# Improving a minibinder against a dihydrodipicolinate synthase family protein

The target is a dihydrodipicolinate synthase family protein from unclassified Mesorhizobium.

Target sequence: MIYNNPIAYGVDVTPAILRTLEDVEQIICIKEESGDIRRVTDLYNEFGDRFAVFCGVDDLILESLALGVTGWVSGMTNAWPEECVRIFELGQTGKFAEALQLYRIMTPAFHLDTSVKLVQYIKLAEHLVYGAPEWTRAPRLPLAGEERERVVSVINNTIASLSKRNSEAA

Starting binder: SAREKFLRFLEFMVEYSESAIARYEADPNLSPRRKVALQVYKQQLPDFQRAYELVRDDGDVAGAFRVLNGAGGVRPFMFFS

In silico complex, binder last:
């Protein structure tokens, strides 16, 4: 099953690859992480409902839900679970205008999920939100210098925007 | 405090997982993808529960992260529609 296979998290599962897997009945779900939103309908057009397509990139989740994805493999939910659950619930029930208000707050941080350093960025978000250890296991190096400062600014702006939104809702 | 925010995160994940498990187990006609979802939530729930207890009872934030992250990675969270 591609979902339970380490390859499914870091490999672009193209239509050509999926054709070779079509007869493998254990494979039910496909993580779409190419970053090309047009891939979602291309997969449905070629394979119909054979595979359950999951969004694998946080900053395309709302768009993906509009195109009919049936799941989301999320990294930034580790830092903001309530917000991510809310975006998913609103999007899957077609409440896109309402979802968009929260989604626009989140997308600057969600763009960090598209980096080769996404693990370091997610761990930094966990650290800034609730004090998680920031270090990563080798060979990944912790963030430093101007890069870290830029990422900290993005995450702190998200935290501040969420705090302002929560205060206004109260 | 960061500890309080992390505890709320753990509590939320436990409750969300328990709710999803209960909903899916009550459904006699689960789709194949929701059968996968049920197994994922059942595999992850004990880890969230143990992490919650470590923070609540012992203040052991680092231990809780070791439970959740395993070998120092990041645990992806799965949403199923």
């Amino acid at each position: 099953m591609i979902y339970n296979n380490p390859i499914a998290y870091g490999v672009d599962v193209t239509p050509a690859i999926l054709r070779t897997l079509e007869d493998v009945e254990q494979i039910i779900c496909i993580k779409e992480e190419s970053g090309d939103i047009r891939r979602v309908t291309d997969l449905y057009n070629e394979f119909g409902d054979r595979f359950a397509v999951f969004c694998g990139v946080d900053d395309l989740i709302l768009e993906s839900l509009a195109l009919g994805v049936t799941g989301w493999v999320s990294g930034m939910t580790n830092a903001w679970p309530e917000e991510c659950v809310r975006i998913f619930e609103l999007g899957q029930t077609g409440k896109f205008a309402e979802a968009l208000q929260l989604y626009r707050i989140m997308t600057p941080a969600f763009h960090l999920d598209t980096s080769v350093k996404l693990v370091q960025y997610i761990k930094l978000a966990e650290h800034l939100v609730y004090g998680a250890p920031e270090w990563t296991r080798a060979p990944r190096l912790p963030l430093a210098g101007e890069e870290r400062e830029r990422v900290v600014s993005v995450i702190n702006n998200t935290i501040a925007s969420l705090s302002k939104r929560n205060s206004e809702a109260a | 405090s960061a500890r309080e925010k992390f505890l709320r995160f753990l509590e939320f994940m436990v409750e969300y997982s328990e709710s999803a498990i209960a909903r899916y187990e009550a459904d006699p006609n689960l789709s194949p993808r929701r059968k996968v979802a049920l197994q994922v939530y059942k595999q992850q729930l004990p880890d969230f529960q143990r992490a919650y207890e470590l923070v609540r009872d012992d203040g052991d934030v680092a231990g809780a992260f070791r439970v959740l992250n395993g070998a120092g990675g990041v645990r992806p969270f799965m949403f199923f529609s």

Structures and outcomes here are all computed, with each verdict on binding resting on scores of predicted interfaces, and nothing has been measured.

## F12Y/F79W

The binder bearing F12Y/F79W is predicted to underperform the starting design. F12 sits on the binder's first helix, against the target's P81, E82 and V85. F79 lies on the binder's C-terminal strand. Its backbone pairs with the target's W72, and its ring reaches W72, S74, T77, C84, V85 and F88. With both swaps in place, the model no longer settles on a trustworthy placement. A likely reason is bulk: tryptophan is larger than phenylalanine, and F79 is already closely surrounded. The two swaps came together, so neither can be blamed alone.

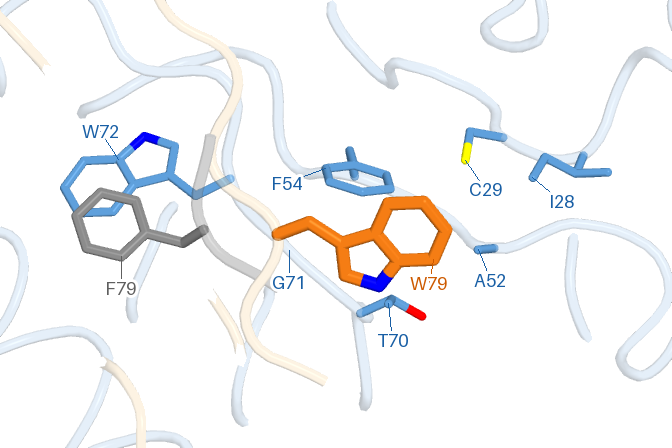
F79W in close-up, with the old side chain in gray, the new one in orange and target residues, including A52, F54, T70 and W72, in blue. In every panel, a dashed line is a polar contact in that particular model; only those that persist from model to model count as bonds in the text.

## R33E/F79G

The R33E/F79G variant is a drop; it is predicted to bind the target worse. R33, on the binder's second helix, rests on the target's A52 and T70. R33E reverses its charge, while F79G removes the whole ring from the spot lined by the target's W72, S74, T77, C84, V85 and F88. Again the model gives no reliable placement. Losing that much hydrophobic surface probably hurts, though the charge reversal may contribute too.

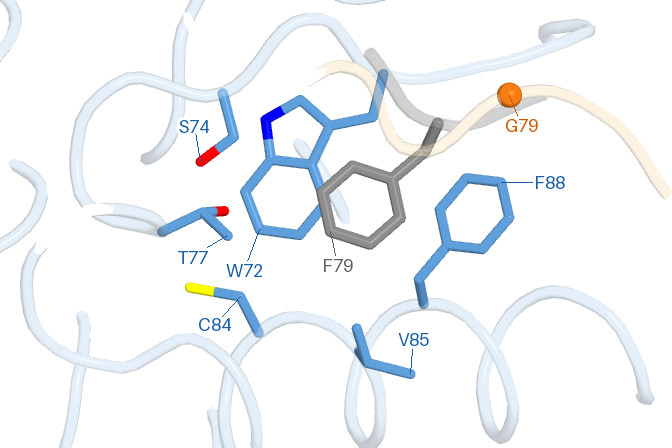
F79G in close-up, beside the target's W72, S74, T77, C84, V85 and F88.

## N69H/P76E

The interface with the target after N69H/P76E is plausibly far more stable, by prediction, and both swaps are carried forward. N69, on the binder's third helix, only skims the target's K123 and E126. As histidine, it lies against the target's N78 and E126 and hydrogen-bonds to E126. P76, in the loop before the binder's strand, touches the target's V73. As glutamate, it keeps that contact and adds a salt bridge with the target's K31 and a hydrogen bond to the target's Y3. The probable gain is polar: both new side chains find charged or polar partners that the old ones left unused. How much each contributes is unknown.

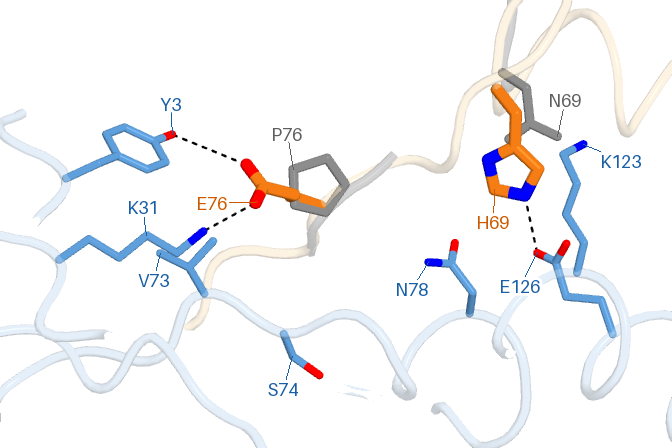
P76E and N69H in close-up, near the target's Y3, K31, V73, N78 and E126.

## R33K/V74T

Binding to the target is what is examined for the R33K/V74T variant, and the predicted result is a loss relative to the best design so far. K33 still touches the target's A52 but no longer T70. V74, in the binder's loop before the strand, lies against the target's V119, I122 and K123; T74 keeps only the first two. S81 gains a hydrogen bond to the target backbone at V69, yet H69 loses its packing on the target's E126. Threonine is more polar than valine, which may suit this largely greasy patch less well. The pair cannot be separated.

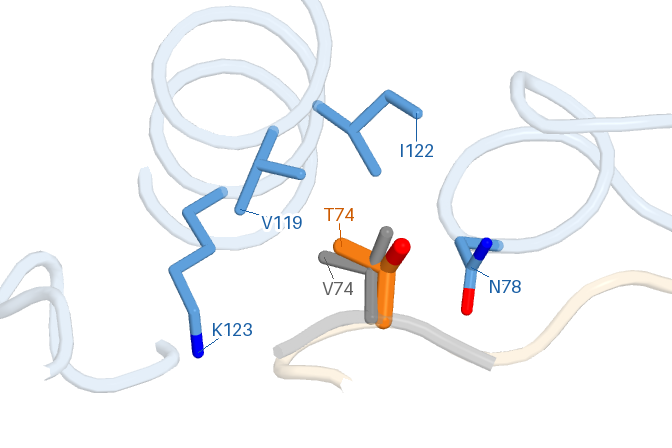
V74T in close-up, with the target's N78, V119, I122 and K123.

## F6L/P32E

The F6L/P32E variant of the binder is predicted to lose affinity. F6, on the binder's first helix, packs against the target's Y130, and L6 still does. P32, at the second helix, touches the target's I28, whereas E32 finds no lasting partner. R33 picks up a hydrogen bond to the target backbone at D49 but leaves T70. One plausible reason is that leucine lacks the aromatic ring that F6 offers to Y130, but P32E changes at the same time and could matter as much.

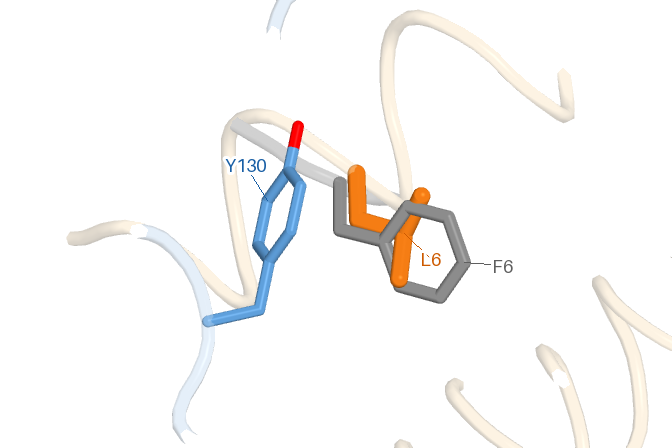
F6L in close-up, facing the target's Y130.

## Y16F/R75Q

If I had to sum up Y16F/R75Q in a word, it'd be worse, and by a large predicted margin. Y16 packs on the target's V85 from the binder's first helix. R75, in the loop before the strand, hydrogen-bonds to the target's N78 through its backbone. Neither new residue has a dependable placement in the model. Y16F removes a hydroxyl and R75Q removes a positive charge, but the contacts do not show which change does the damage.

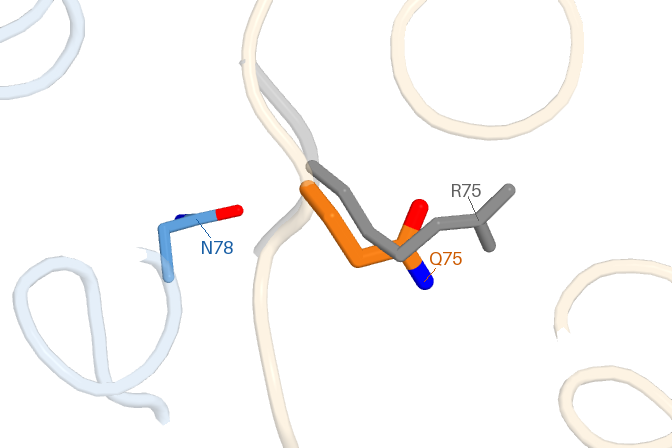
R75Q in close-up, beside the target's N78.

## R33K/F80Y

The binder bearing R33K/F80Y is predicted to underperform the best design so far by a wide margin. K33 keeps the target's A52 and gives up T70, as it did alongside V74T. F80, on the binder's C-terminal strand, packs on the target's F54, and Y80 does the same. Tyrosine's added hydroxyl may sit poorly beside that greasy contact, but this is only a guess. The listed contacts change too little to explain so large a drop, and the two swaps are not tested apart.

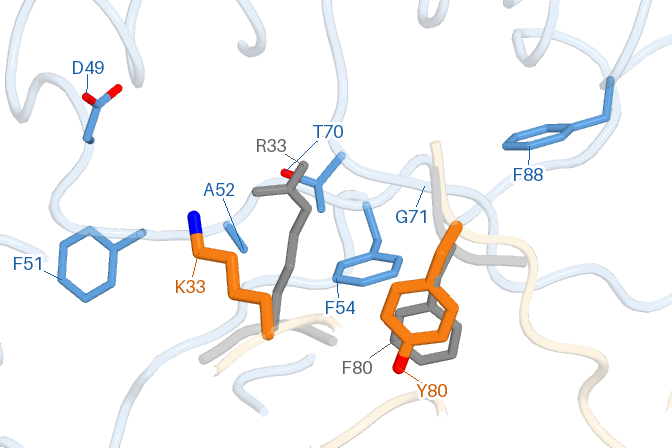
F80Y and R33K in close-up, with the target's D49, A52, F54 and T70 among the residues drawn.

## A62T/G73V

The A62T/G73V variant is another drop; it is predicted to bind the target far worse. A62, on the binder's third helix, grazes the target's P133, and T62 makes firmer contact with P133 and W135. G73, in the loop before the strand, lies loosely near the target's V119 and K123; V73 is just as loose near K123 and R140. S81 also loses its packing on the target's T70. Valine is bulkier than glycine and less flexible in its backbone, which may disturb the loop. That remains an inference, since A62T came with it.

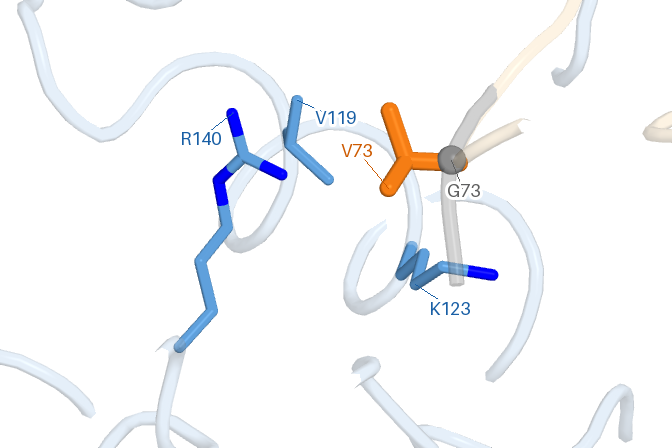
G73V in close-up, near the target's V119, K123 and R140.

## R75T

The interface with the target after R75T is plausibly far less stable, by prediction. This swap stands alone, so the loss belongs to it. T75 keeps the backbone hydrogen bond to the target's N78, which means that bond is not enough to hold the design's rank. Elsewhere, P32 leaves the target's I28 and S81 leaves T70. Threonine is shorter than arginine and uncharged, but no listed contact of the R75 side chain shows why that should cost so much.

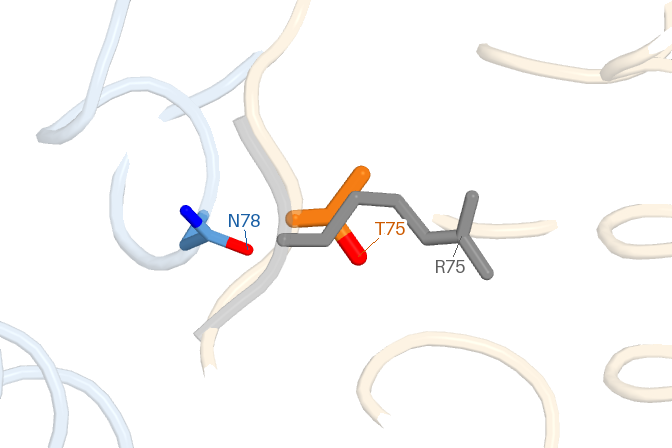
R75T in close-up, beside the target's N78.

## M13A/F79A

Binding to the target is what is examined for the M13A/F79A variant, and the predicted result is a large loss relative to the best design so far. M13, on the binder's first helix, lies loosely near the target's P81. F79 fills the spot between the target's W72, S74, T77, C84, V85 and F88. After the swaps, neither position has a confident placement. Both changes shrink hydrophobic side chains, so lost buried surface is the likely reason, with the shares unresolved.

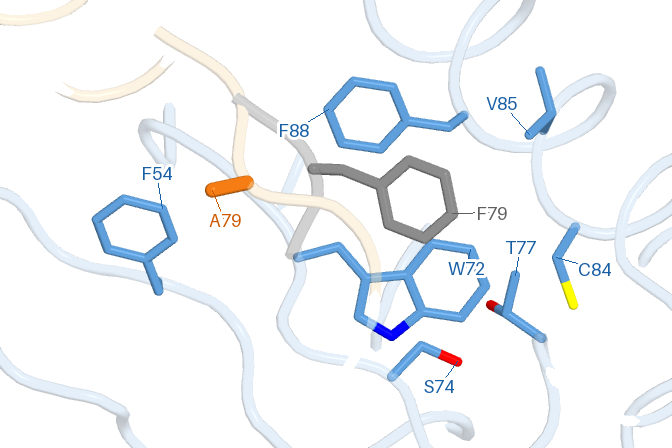
F79A in close-up, with the target's F54, W72, T77, C84, V85 and F88 among the residues drawn.

## F65M

The F65M variant of the binder is predicted to keep its affinity, at about the level of the best design so far, and the swap is not carried forward. F65, on the binder's third helix, packs on the target's E126, Y130, A132 and P133. M65 holds only A132 and P133. In partial exchange, F9 reaches the target's N78 and V61 reaches P133. Methionine is also long and hydrophobic, which may be why the change is tolerated.

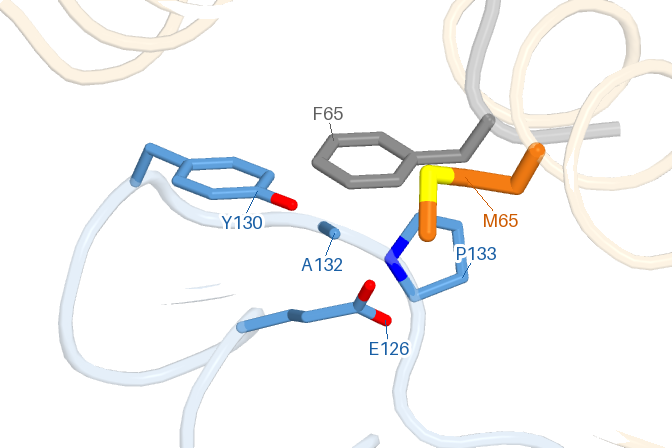
F65M in close-up, facing the target's E126, Y130, A132 and P133.

## G73W/F77V

If I had to sum up G73W/F77V in a word, it'd be worse, far worse as predicted. G73 only skims the target's V119 and K123. F77, on the binder's strand, pairs backbone to backbone with the target's S74 and packs on T77 and N78. With both swaps, the model loses its sure placement of each residue. Tryptophan brings great bulk to a glycine position, and valine gives up an aromatic ring; either could be responsible.

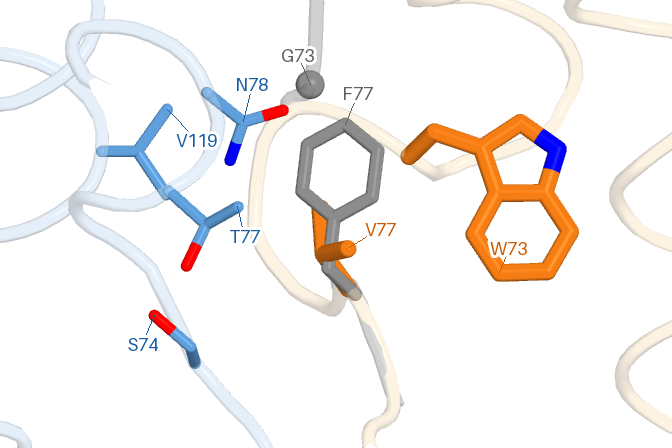
F77V and G73W in close-up, near the target's S74, T77, N78 and V119.

## F65V

The binder bearing F65V is predicted to underperform the best design so far by a wide margin. V65 touches the target's A132 and P133, exactly the pair that M65 keeps, so those direct contacts cannot explain why the two swaps fare so differently. Around it, K5 loses the target's Y130, P32 loses I28 and R33 loses T70. Valine is shorter than methionine and may fill the space less well, but the cause stays uncertain.

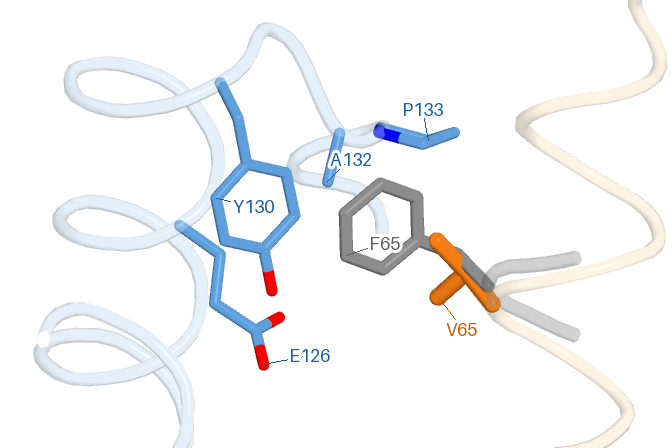
F65V in close-up, facing the target's E126, Y130, A132 and P133.

## F6R/F65E

The F6R/F65E variant is a keeper; it is predicted to bind the target better, and both swaps are carried forward. On the binder's first helix, R6 trades packing on the target's Y130 for a salt bridge with E126 and contact with A132. On the third helix, E65 keeps P133 but sits close to E126, a like charge. R33 also hydrogen-bonds to the target backbone at D49. The likely benefit is R6's positive charge meeting E126, while E65's own share is unclear.

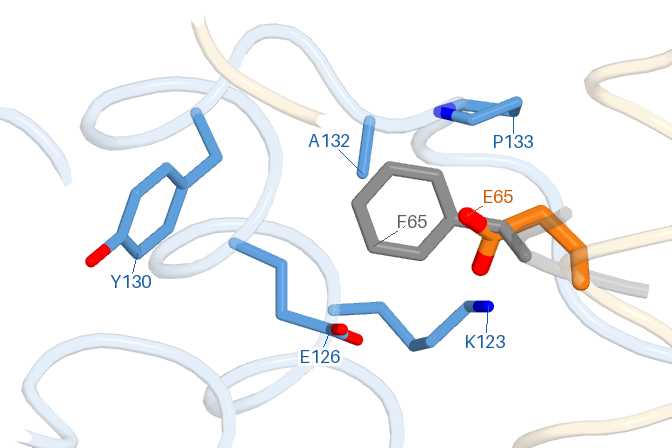
F65E in close-up, near the target's K123, E126, Y130, A132 and P133.

## F12L/A71Q

The interface with the target after F12L/A71Q is plausibly far less stable, by prediction. L12 keeps the target's P81 and E82 but loses V85. A71, in the loop after the binder's third helix, hydrogen-bonds to the target's R137 through its backbone; Q71 merely hovers near W135 and R137. G73 gains a backbone hydrogen bond to the target's K123, which evidently does not compensate. The lost ring and the lost hydrogen bond are both plausible causes, and they arrive together.

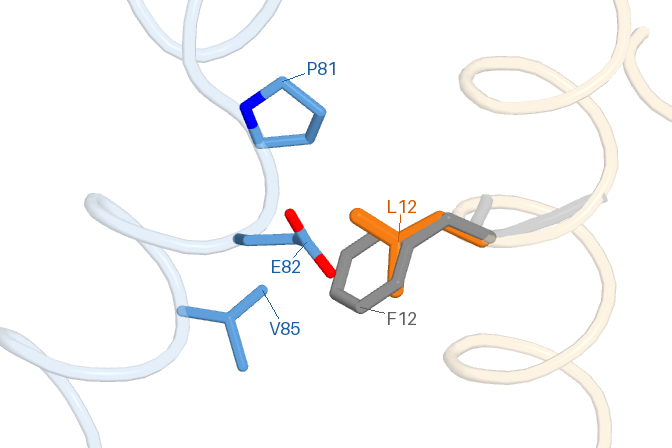
F12L in close-up, against the target's P81, E82 and V85.

## K5E

Binding to the target is what is examined for the K5E variant, and the predicted result is a loss relative to the best design so far. K5, on the binder's first helix, packs on the target's Y130, and E5 still does. The one listed loss is V61's contact with P133. With packing on Y130 intact, the reversed charge is the more likely problem: the neighboring part of the target carries the acidic E126, which should favor a basic residue nearby.

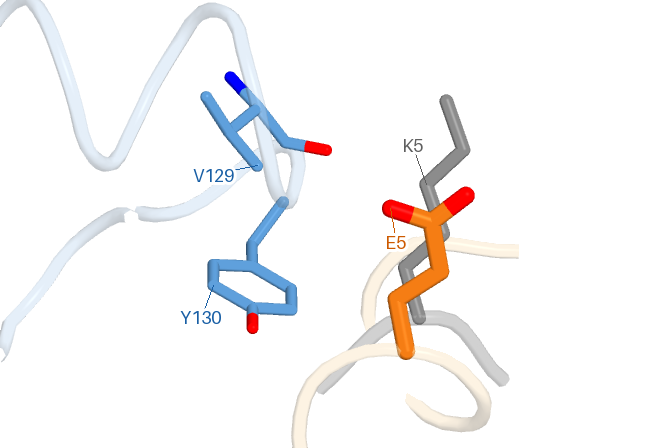
K5E in close-up, beside the target's V129 and Y130.

## F9H

The F9H variant of the binder is predicted to gain affinity, and the swap is carried forward. On the binder's first helix, H9 keeps the target's P81 and Y130 but gives up N78, which H69 now touches instead. R6 turns to Y130, packing on it and hydrogen-bonding with it. Histidine is still aromatic but more polar than phenylalanine, which may suit a site that mixes rings with polar groups.

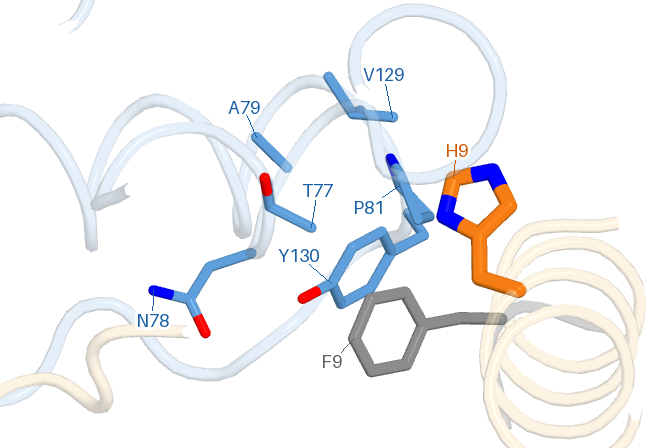
F9H in close-up, with the target's N78, P81, V129 and Y130 among the residues drawn.

## The overall best design

The best design overall carries F6R, F9H, F65E, N69H and P76E, and is predicted to bind far better than the starting one.

Final binder: SAREKRLRHLEFMVEYSESAIARYEADPNLSPRRKVALQVYKQQLPDFQRAYELVRDDGDVAGAERVLHGAGGVREFMFFS

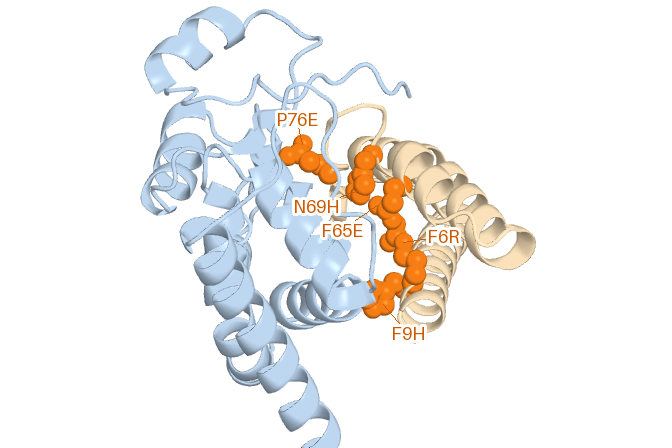
The whole final complex, with the target in pale blue, the binder in pale orange and the side chains that differ from the start as orange spheres.

## What this target wants from a binder

The predictions favor keeping the binder's C-terminal strand, where F77, F79 and S81 pair by backbone with the target's S74, W72 and T70. F79 should stay phenylalanine: larger and smaller replacements all lose, though always in company. F77 and F80 also look best left aromatic, with the same doubt.

On the first helix, the predictions favor an aromatic residue at 12, against the target's P81, E82 and V85, and phenylalanine has the best record there. They favor histidine at 9 and a basic residue at 5. Arginine at 6 belongs to a winning pair, and can meet the target's E126 or Y130.

On the third helix, histidine at 69 can engage the target's E126. Position 65 accepts methionine, and glutamate when paired with R6, but not valine. In the loop, glutamate at 76 suits the target's K31 and Y3. Arginine at 75 is worth keeping even though its visible bond comes from the backbone.

What to avoid, on these predictions, is an acid at 5, bulk at G73 and any trimming of F79. Changes at R33 have also lost every time, but never alone. The contact between P32 and the target's I28 seems dispensable, since it is absent from the final design.